User: The target is large ribosomal subunit protein uL10 from Chloroflexota.

Target sequence: MPITRAKKEALVADLTERSQRAQAIIFTEYRGLTVAEMTDFRRQLREKAPGSVYMVAKNTLLRLALSQAGLPVPEELLTGPTAVLFAEEDPAAAAKTLLAFAKDHELLKVKGGIVTGQIVDEAGIEALSKLPSREELLATLIATIQAPAQKLVMLLQAPQRDLILTLKAYAEQGAE

Starting nanobody, numbered sequentially: EVQLVESGGGLVQAGGSLRLSCVASGINSLLLLMAWYRQPPGNERDWVATIYLRTTFYADSVKGRFTVSRDNAKNTLYLQMNSLEPEDTATYYCWDILKKIWGQGTLVTVSS

Structure prediction before any mutation:
């Protein structure tokens, strides 16, 4: 049975909402992965990048959803069978998890994506995966509050009382 | 290779505003994790602000007065500086945290 107009419209609406919320949208070719491998990947995402969703979607529906979300439509990436990763809360962790999985599963190919509204290729996804986590970034900013980059070592050795002052004023000490 | 070029600096009276630009050039320049630093005359570089994906962080001394933004279409990072004070006088640098690349800097002078 072909998809009804109502079901198609519901799928597009769901994809549009996910596209609007996501900080990164990563397109992959998934042909040849088993159900067990897909389930394992989704489990890893749940553990390492909570809030991320990995789903198969038709390219025609993805084009409509991206357009409706006000995002660029990456025509070159939307060829062949597509599975899409929507990364809402921690796109660096999601990209890192995906690339690690792709190393172990050659049939999964990362094609590129949309990161903060910009179309990127696979190298852009790799760059995204190298970002520190939010927690790591905040810890680095907090840890370097009192001085140039060299005080990070001293702060890691500081008594707990100094952490209160650090939390109140993360500062320019985040440089190297 | 990526190059960063700041512009928009100049002389401004206290209470005034300036908008700094940092234009990135090079293949795959995403500006995902970028920072603004400033170096007051005779001092070390001080952190001003960081942008991480959609999130921004500010040093306490500039919070509420400065705003970082990014225009992906132009590969440009901005620093909007309002309510400028003489203590804001410095050479301002953009910094690509992942690539560890500094721009050349743009001088901002705030007179009383």
């Amino acid at each position: 049975m072909p998809i009804t107009r109502a079901k198609k419209e519901a799928l597009v609406a769901d994809l549009t909402e996910r596209s609007q919320r996501a900080q990164a949208i990563i397109f992959t070719e998934y042909r040849g992965l088993t159900v067990a491998e897909m389930t394992d990947f989704r489990r890893q995402l749940r553990e390492k990048a909570p809030g991320s969703v990995y789903m198969v979607a038709k390219n025609t529906l993805l084009r409509l959803a991206l357009s409706q979300a006000g995002l660029p439509v990456p025509e070159e990436l939307l060829t062949g069978p597509t599975a899409v990763l929507f990364a809402e809360e921690d796109p660096a962790a999601a990209a890192k998890t995906l690339l690690a999985f792709a190393k172990d599963h050659e049939l999964l190919k990362v094609k590129g994506g949309i990161v903060t509204g910009q179309i990127v290729d696979e190298a852009g996804i790799e760059a995204l995966s190298k970002l520190p986590s939010r927690e790591e970034l905040l810890a680095t900013l907090i840890a370097t509050i009192q001085a140039p980059a060299q005080k990070l070592v001293m702060l890691l050795q500081a008594p707990q009382r100094d952490l209160i002052l650090t939390l109140k004023a993360y500062a320019e000490q985040g440089a190297e | 290779e990526v190059q960063l070029v700041e512009s928009g600096g100049g002389l401004v009276q206290a209470g005034g505003s300036l908008r700094l630009s940092c234009v990135a050039s090079g293949i795959n320049s995403l500006l995902l994790l970028m920072a603004w630093y400033r170096q007051p005359p005779g001092n070390e570089r001080d952190w001003v602000a960081t942008i991480y994906l959609r999130t921004t962080f500010y040093a306490d001394s500039v919070k509420g007065r400065f705003t970082v933004s990014r225009d992906n279409a132009k590969n440009t990072l901005y620093l909007q500086m309002n309510s400028l004070e003489p203590e804001d006088t410095a050479t301002y640098y953009c910094w690509d945290i992942l690539k560890k690349i500094w721009g050349q800097g743009t001088l901002v002078t705030v007179s009383s």

All structures and binding effects here are computed predictions, not measurements.

The first round changes the binder's L to D at position 30, Y to V at position 52 and W to R at position 95. True or false: the variant and the parent sequence bind about equally?

Reply: False; predicted binding is far worse. In the parent sequence, L30 in CDR1 rests against target V120 and G124. Binder Y52 in CDR2 lies against target L131, P132, R134 and L137 and hydrogen-bonds to the P132 backbone, while binder W95 has no stable contact. The variant cannot be placed reliably. Lost nonpolar packing is a plausible cause, but no single edit can be blamed.

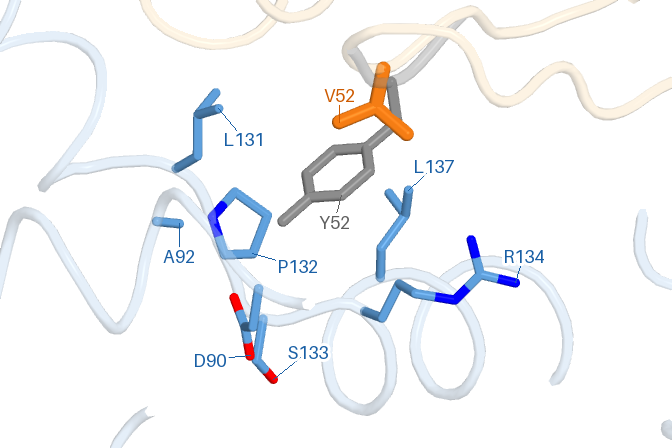
Y to V at position 52 is overlaid on the earlier pose, with the old side chain gray, the new one orange and target residues including L131, P132, R134 and L137 blue. The close-ups each come from a single predicted structure, whose polar contacts are dashed; the text follows the consensus of the predictions, so the two can differ.

User: Would you keep or drop F to T at position 57?

Reply: Drop it; predicted binding suffers. F57 in CDR2 covers L137, L138 and L141 on a target helix, and small, polar threonine holds none of them. The binder shifts, and its W47 and Y52 lose contacts too, suggesting that the ring steadies a wider area.

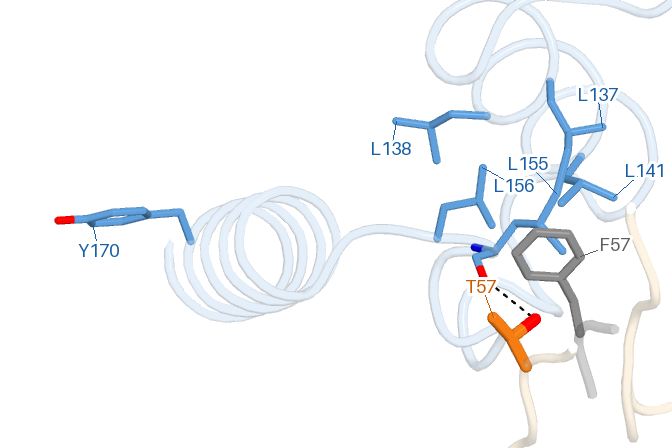
F to T at position 57 is shown with target residues including L137, L138 and L141.

User: Characterise the effect of L to V at position 98.

Reply: Neutral: modelled binding is about the same, and the parent sequence stays. L98 in CDR3 leans on target L131, which the shorter valine only grazes in a shifted pose. That contact seems to contribute little.

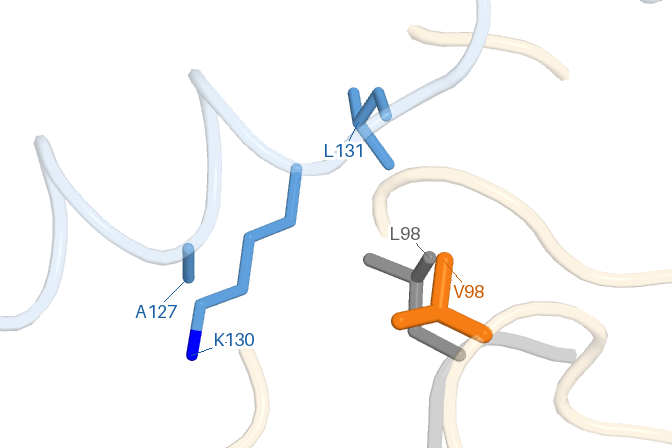
L to V at position 98 is shown with target A127, K130 and L131.

User: In which direction does L to A at position 32 push binding?

Reply: Downward, in the prediction. L32 in CDR1 sits against target V115, L128 and L131, whereas alanine reaches only L131. The pose moves, taking binder L30 from target V120 and G124 to V115. A methyl group is probably too small for this hydrophobic patch.

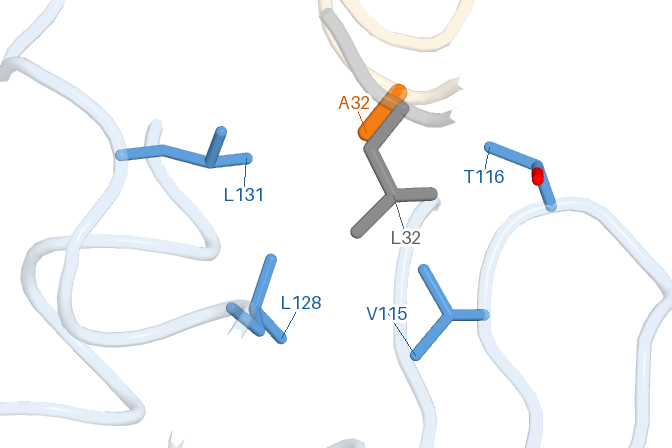
L to A at position 32 is shown with target V115, T116, L128 and L131.

User: Is the variant with K to Y at position 100 worse than the parent sequence?

Reply: No, their predicted binding is comparable, and K100 stays. Neither side chain at this CDR3 position steadily engages the target. Binder Y52 loses its packing against target P132, at no evident cost.

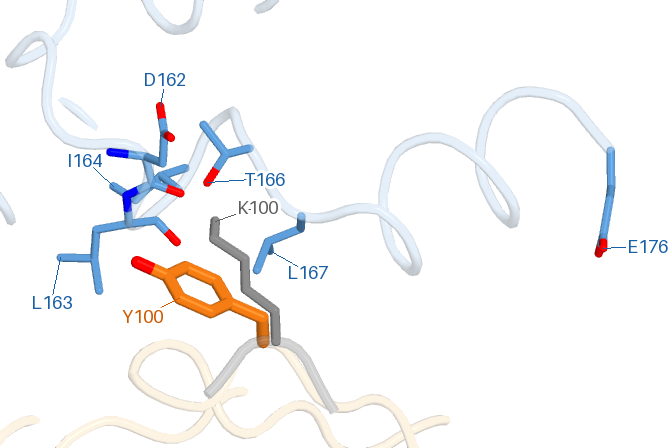
K to Y at position 100 is shown with target residues including L163, I164 and L167.

User: True or false: Y to H at position 58 leaves binding about equal?

Reply: True, as modelled, so the parent sequence is unchanged. The pose shifts, but neither ring at this CDR2 position makes a lasting contact, unlike its neighbour F57.

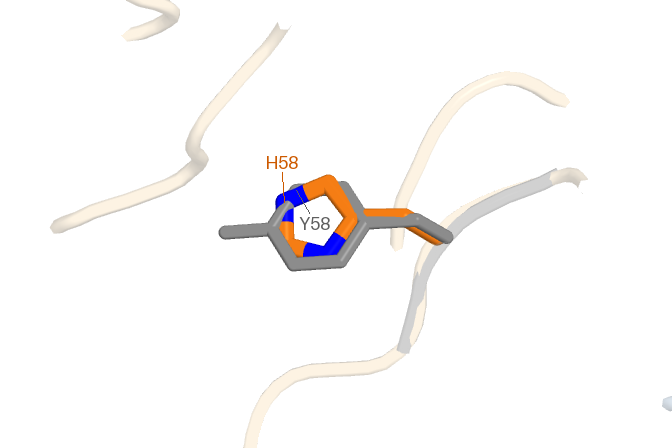
Y to H at position 58 is shown with the old binder laid onto the new pose and no target residue near enough to draw.

User: Would you keep or drop L to F at position 53?

Reply: Drop it; binding is expected to suffer. L53 in CDR2 fits against target P91, T116 and L131. Phenylalanine adds target L128, and binder R54 gains hydrogen bonds, but in the shifted pose binder L30, L32 and W47 lose target G124, L128 and L141, respectively. The ring may make room for itself at the expense of packing elsewhere.

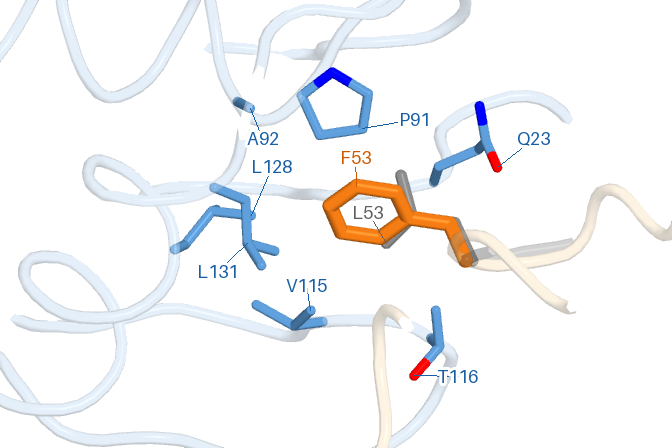
L to F at position 53 is shown with target residues including P91, T116, L128 and L131.

User: Characterise the effect of L to F at position 32.

Reply: Favourable: predicted binding improves, and this becomes the parent sequence. Like leucine, F32 meets target V115, L128 and L131, but its broader surface probably fills the patch better, consistent with the loss on alanine. As the pose adjusts, binder L53 gains target L128 and binder R54 hydrogen-bonds to the backbone of target R21. Binder L30 loosens from target V120 and G124.

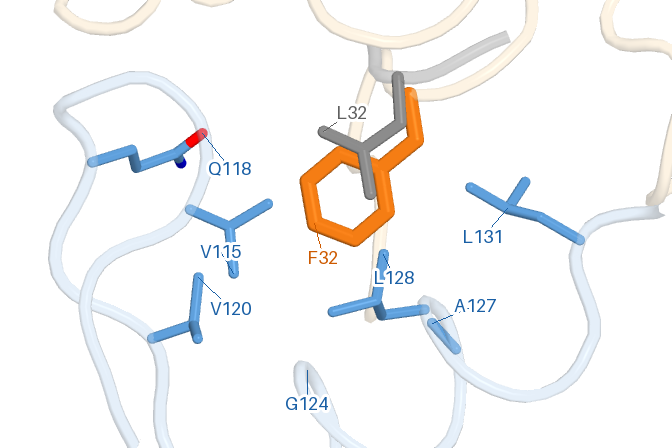
L to F at position 32 is shown with target residues including V115, L128 and L131.

User: The next round combines F to A at position 32, L to I at position 53 and I to Y at position 97. Which way does binding go?

Reply: Steeply downward in the prediction, so none is kept. A32 gives up the ring's packing and only brushes target T116 and L131. In the shifted pose, binder I53 keeps target P91 and adds Q23, but loses T116, L128 and L131. Y97 in CDR3 reaches target P132, where isoleucine had no steady partner. Alanine at position 32 already hurts alone, so it likely contributes, though the shares cannot be separated.

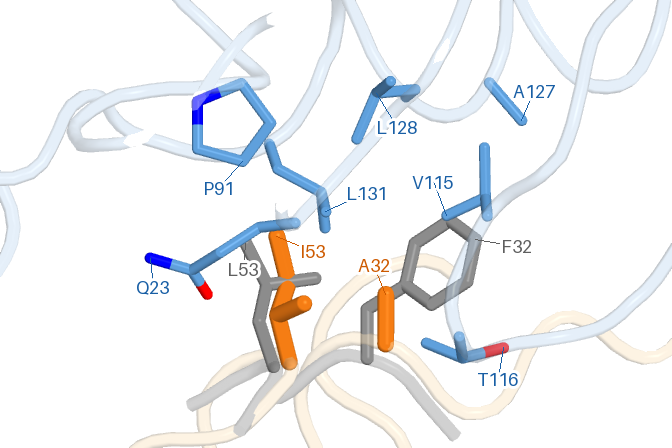
L to I at position 53 and F to A at position 32 are shown with target residues including Q23, P91, V115 and L131.

User: Is L to M at position 53 worse than the parent sequence?

Reply: Yes, it is predicted to bind worse. Methionine retains leucine's target partners P91, T116, L128 and L131 and adds Q23 and V115 as the pose shifts. The contacts do not explain the loss. Perhaps leucine's shape fits better, or the flexible methionine costs more to hold still.

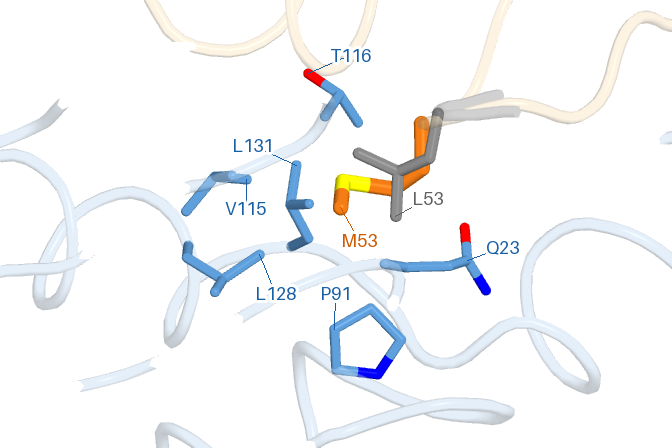
L to M at position 53 is shown with target Q23, P91, V115, T116, L128 and L131.

User: Take F to I at position 32, Y to I at position 52 and F to L at position 57. True or false: binding stays about equal?

Reply: False; computed binding is far worse, and no dependable pose emerges. In the parent sequence, these rings cover target V115, L128, L131, P132, L137, L138 and L141, and binder Y52 hydrogen-bonds to the backbone of target P132. The replacements are all hydrophobic, which suggests that size and shape matter too, although this round isolates no edit.

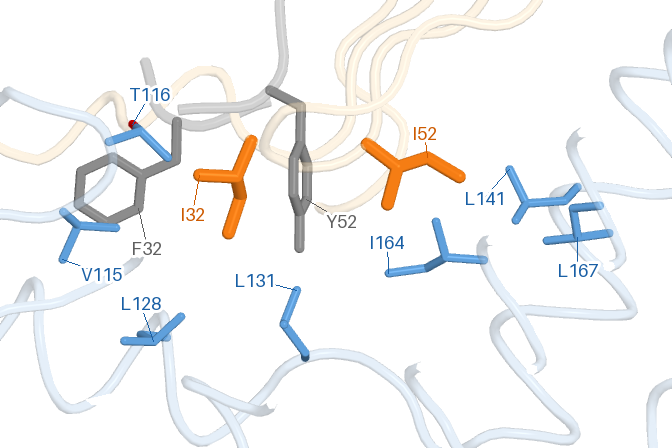
F to I at position 32 and Y to I at position 52 are shown with target residues including V115, L128 and L131.

User: Would you keep or drop a variant with L to W at position 30, F to L at position 57 and W to P at position 95?

Reply: Drop it; modelled binding suffers. W30 loses leucine's glancing contacts with target Q118, V120, G124 and A127, and binder position 95 still has no steady partner. Binder L57 merely skims target L137, where phenylalanine also covers L138 and L141. Framework Y37 gains target L141, T144 and I145, but binder L33 and L53 lose some packing. Poorer coverage at position 57 may contribute, though the other edits could too.

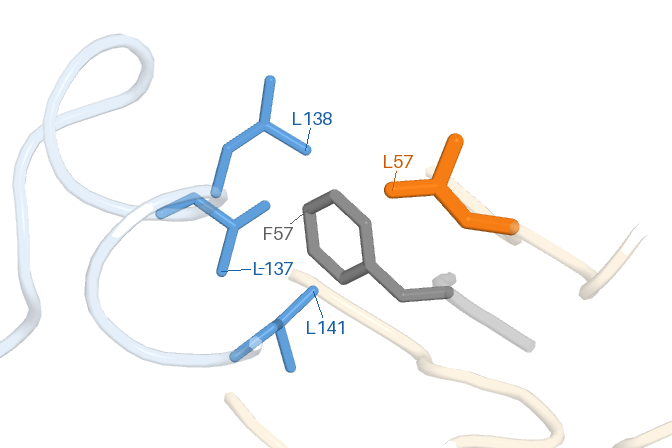
F to L at position 57 is shown with target L137, L138 and L141.

User: Characterise the effect of F to V at position 57.

Reply: Unfavourable: predicted binding weakens, so F57 stays. Valine loses hold of target L137, L138 and L141, and the pose moves. Since nonpolar valine and polar threonine both fall short, the missing property is probably the ring's reach and breadth.

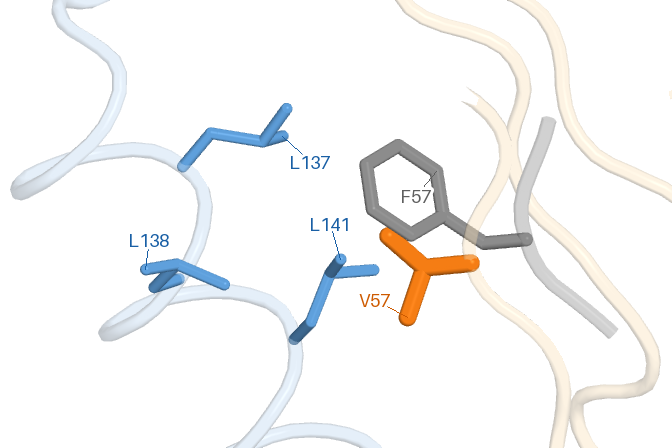
F to V at position 57 is shown with target L137, L138 and L141.

User: In which direction does T to E at position 55 push binding?

Reply: Upward, as predicted, and E55 joins F32 in the parent sequence. T55 in CDR2 hydrogen-bonds to target R134 in the starting design, but has no stable contact going into this round. Glutamate lies against that arginine and forms a salt bridge with it, so its length and negative charge likely explain the gain.

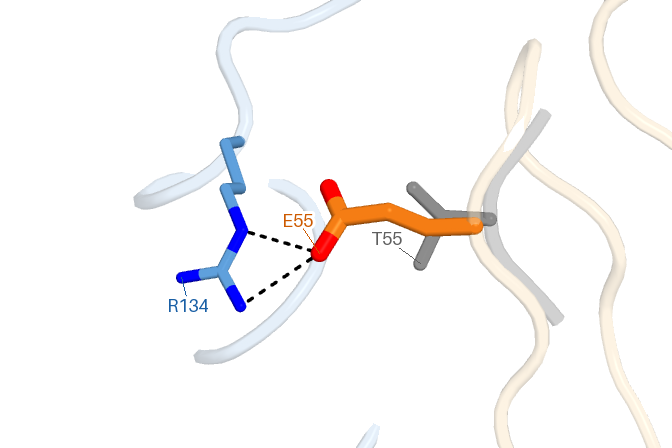
T to E at position 55 is shown with target R134.

User: Is a variant with S to T at position 29, L to V at position 30 and I to E at position 97 worse than the parent sequence?

Reply: No, it is predicted to bind better, and all three edits are kept. Positions 29 and 97 have no steady contact before or after. V30 only grazes target A127, where leucine also brushes Q118, V120 and G124. Elsewhere, binder F32 and L98 gain target A127, while binder L53 loses target L128. The edited residues' own contacts do not explain the gain, and none can be credited alone.

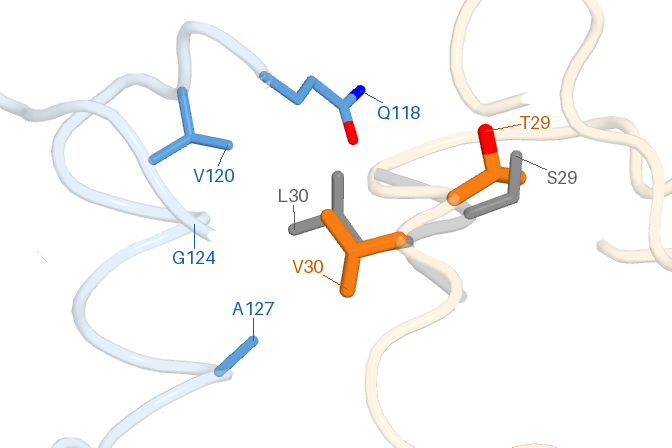
L to V at position 30 and S to T at position 29 are shown with target Q118, V120, G124 and A127.

User: Which design is best overall, and what does this target want from a binder?

Reply: The best carries T29, V30, F32, E55 and E97. It is predicted to bind far better than the start, with a confidently modelled interface.

Its sequence: EVQLVESGGGLVQAGGSLRLSCVASGINTVLFLMAWYRQPPGNERDWVATIYLRETFYADSVKGRFTVSRDNAKNTLYLQMNSLEPEDTATYYCWDELKKIWGQGTLVTVSS

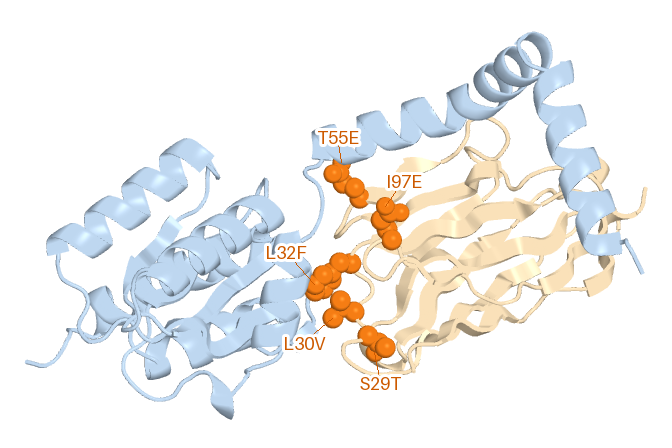
The whole final complex is shown with the target pale blue, the binder pale orange and side chains that differ from the start as orange spheres.

The predictions favour broad hydrophobic coverage with a matched charge beside it. That means phenylalanine at position 32 against target V115, A127, L128 and L131, phenylalanine at 57 across target L137, L138 and L141, leucine at 53 against target P91, T116 and L131, and glutamate at 55 paired with target R134.

Binder L33, W47 and Y52 extend the packing, and Y52 and R54 hydrogen-bond to the target backbone, though none of these is tested alone. Binder positions 58, 98 and 100 tolerate the edits tried. The predictions argue against shrinking the side chains at 32 or 57, replacing the interface rings together with aliphatic residues, or putting phenylalanine or methionine at 53, even though they touch more of the target.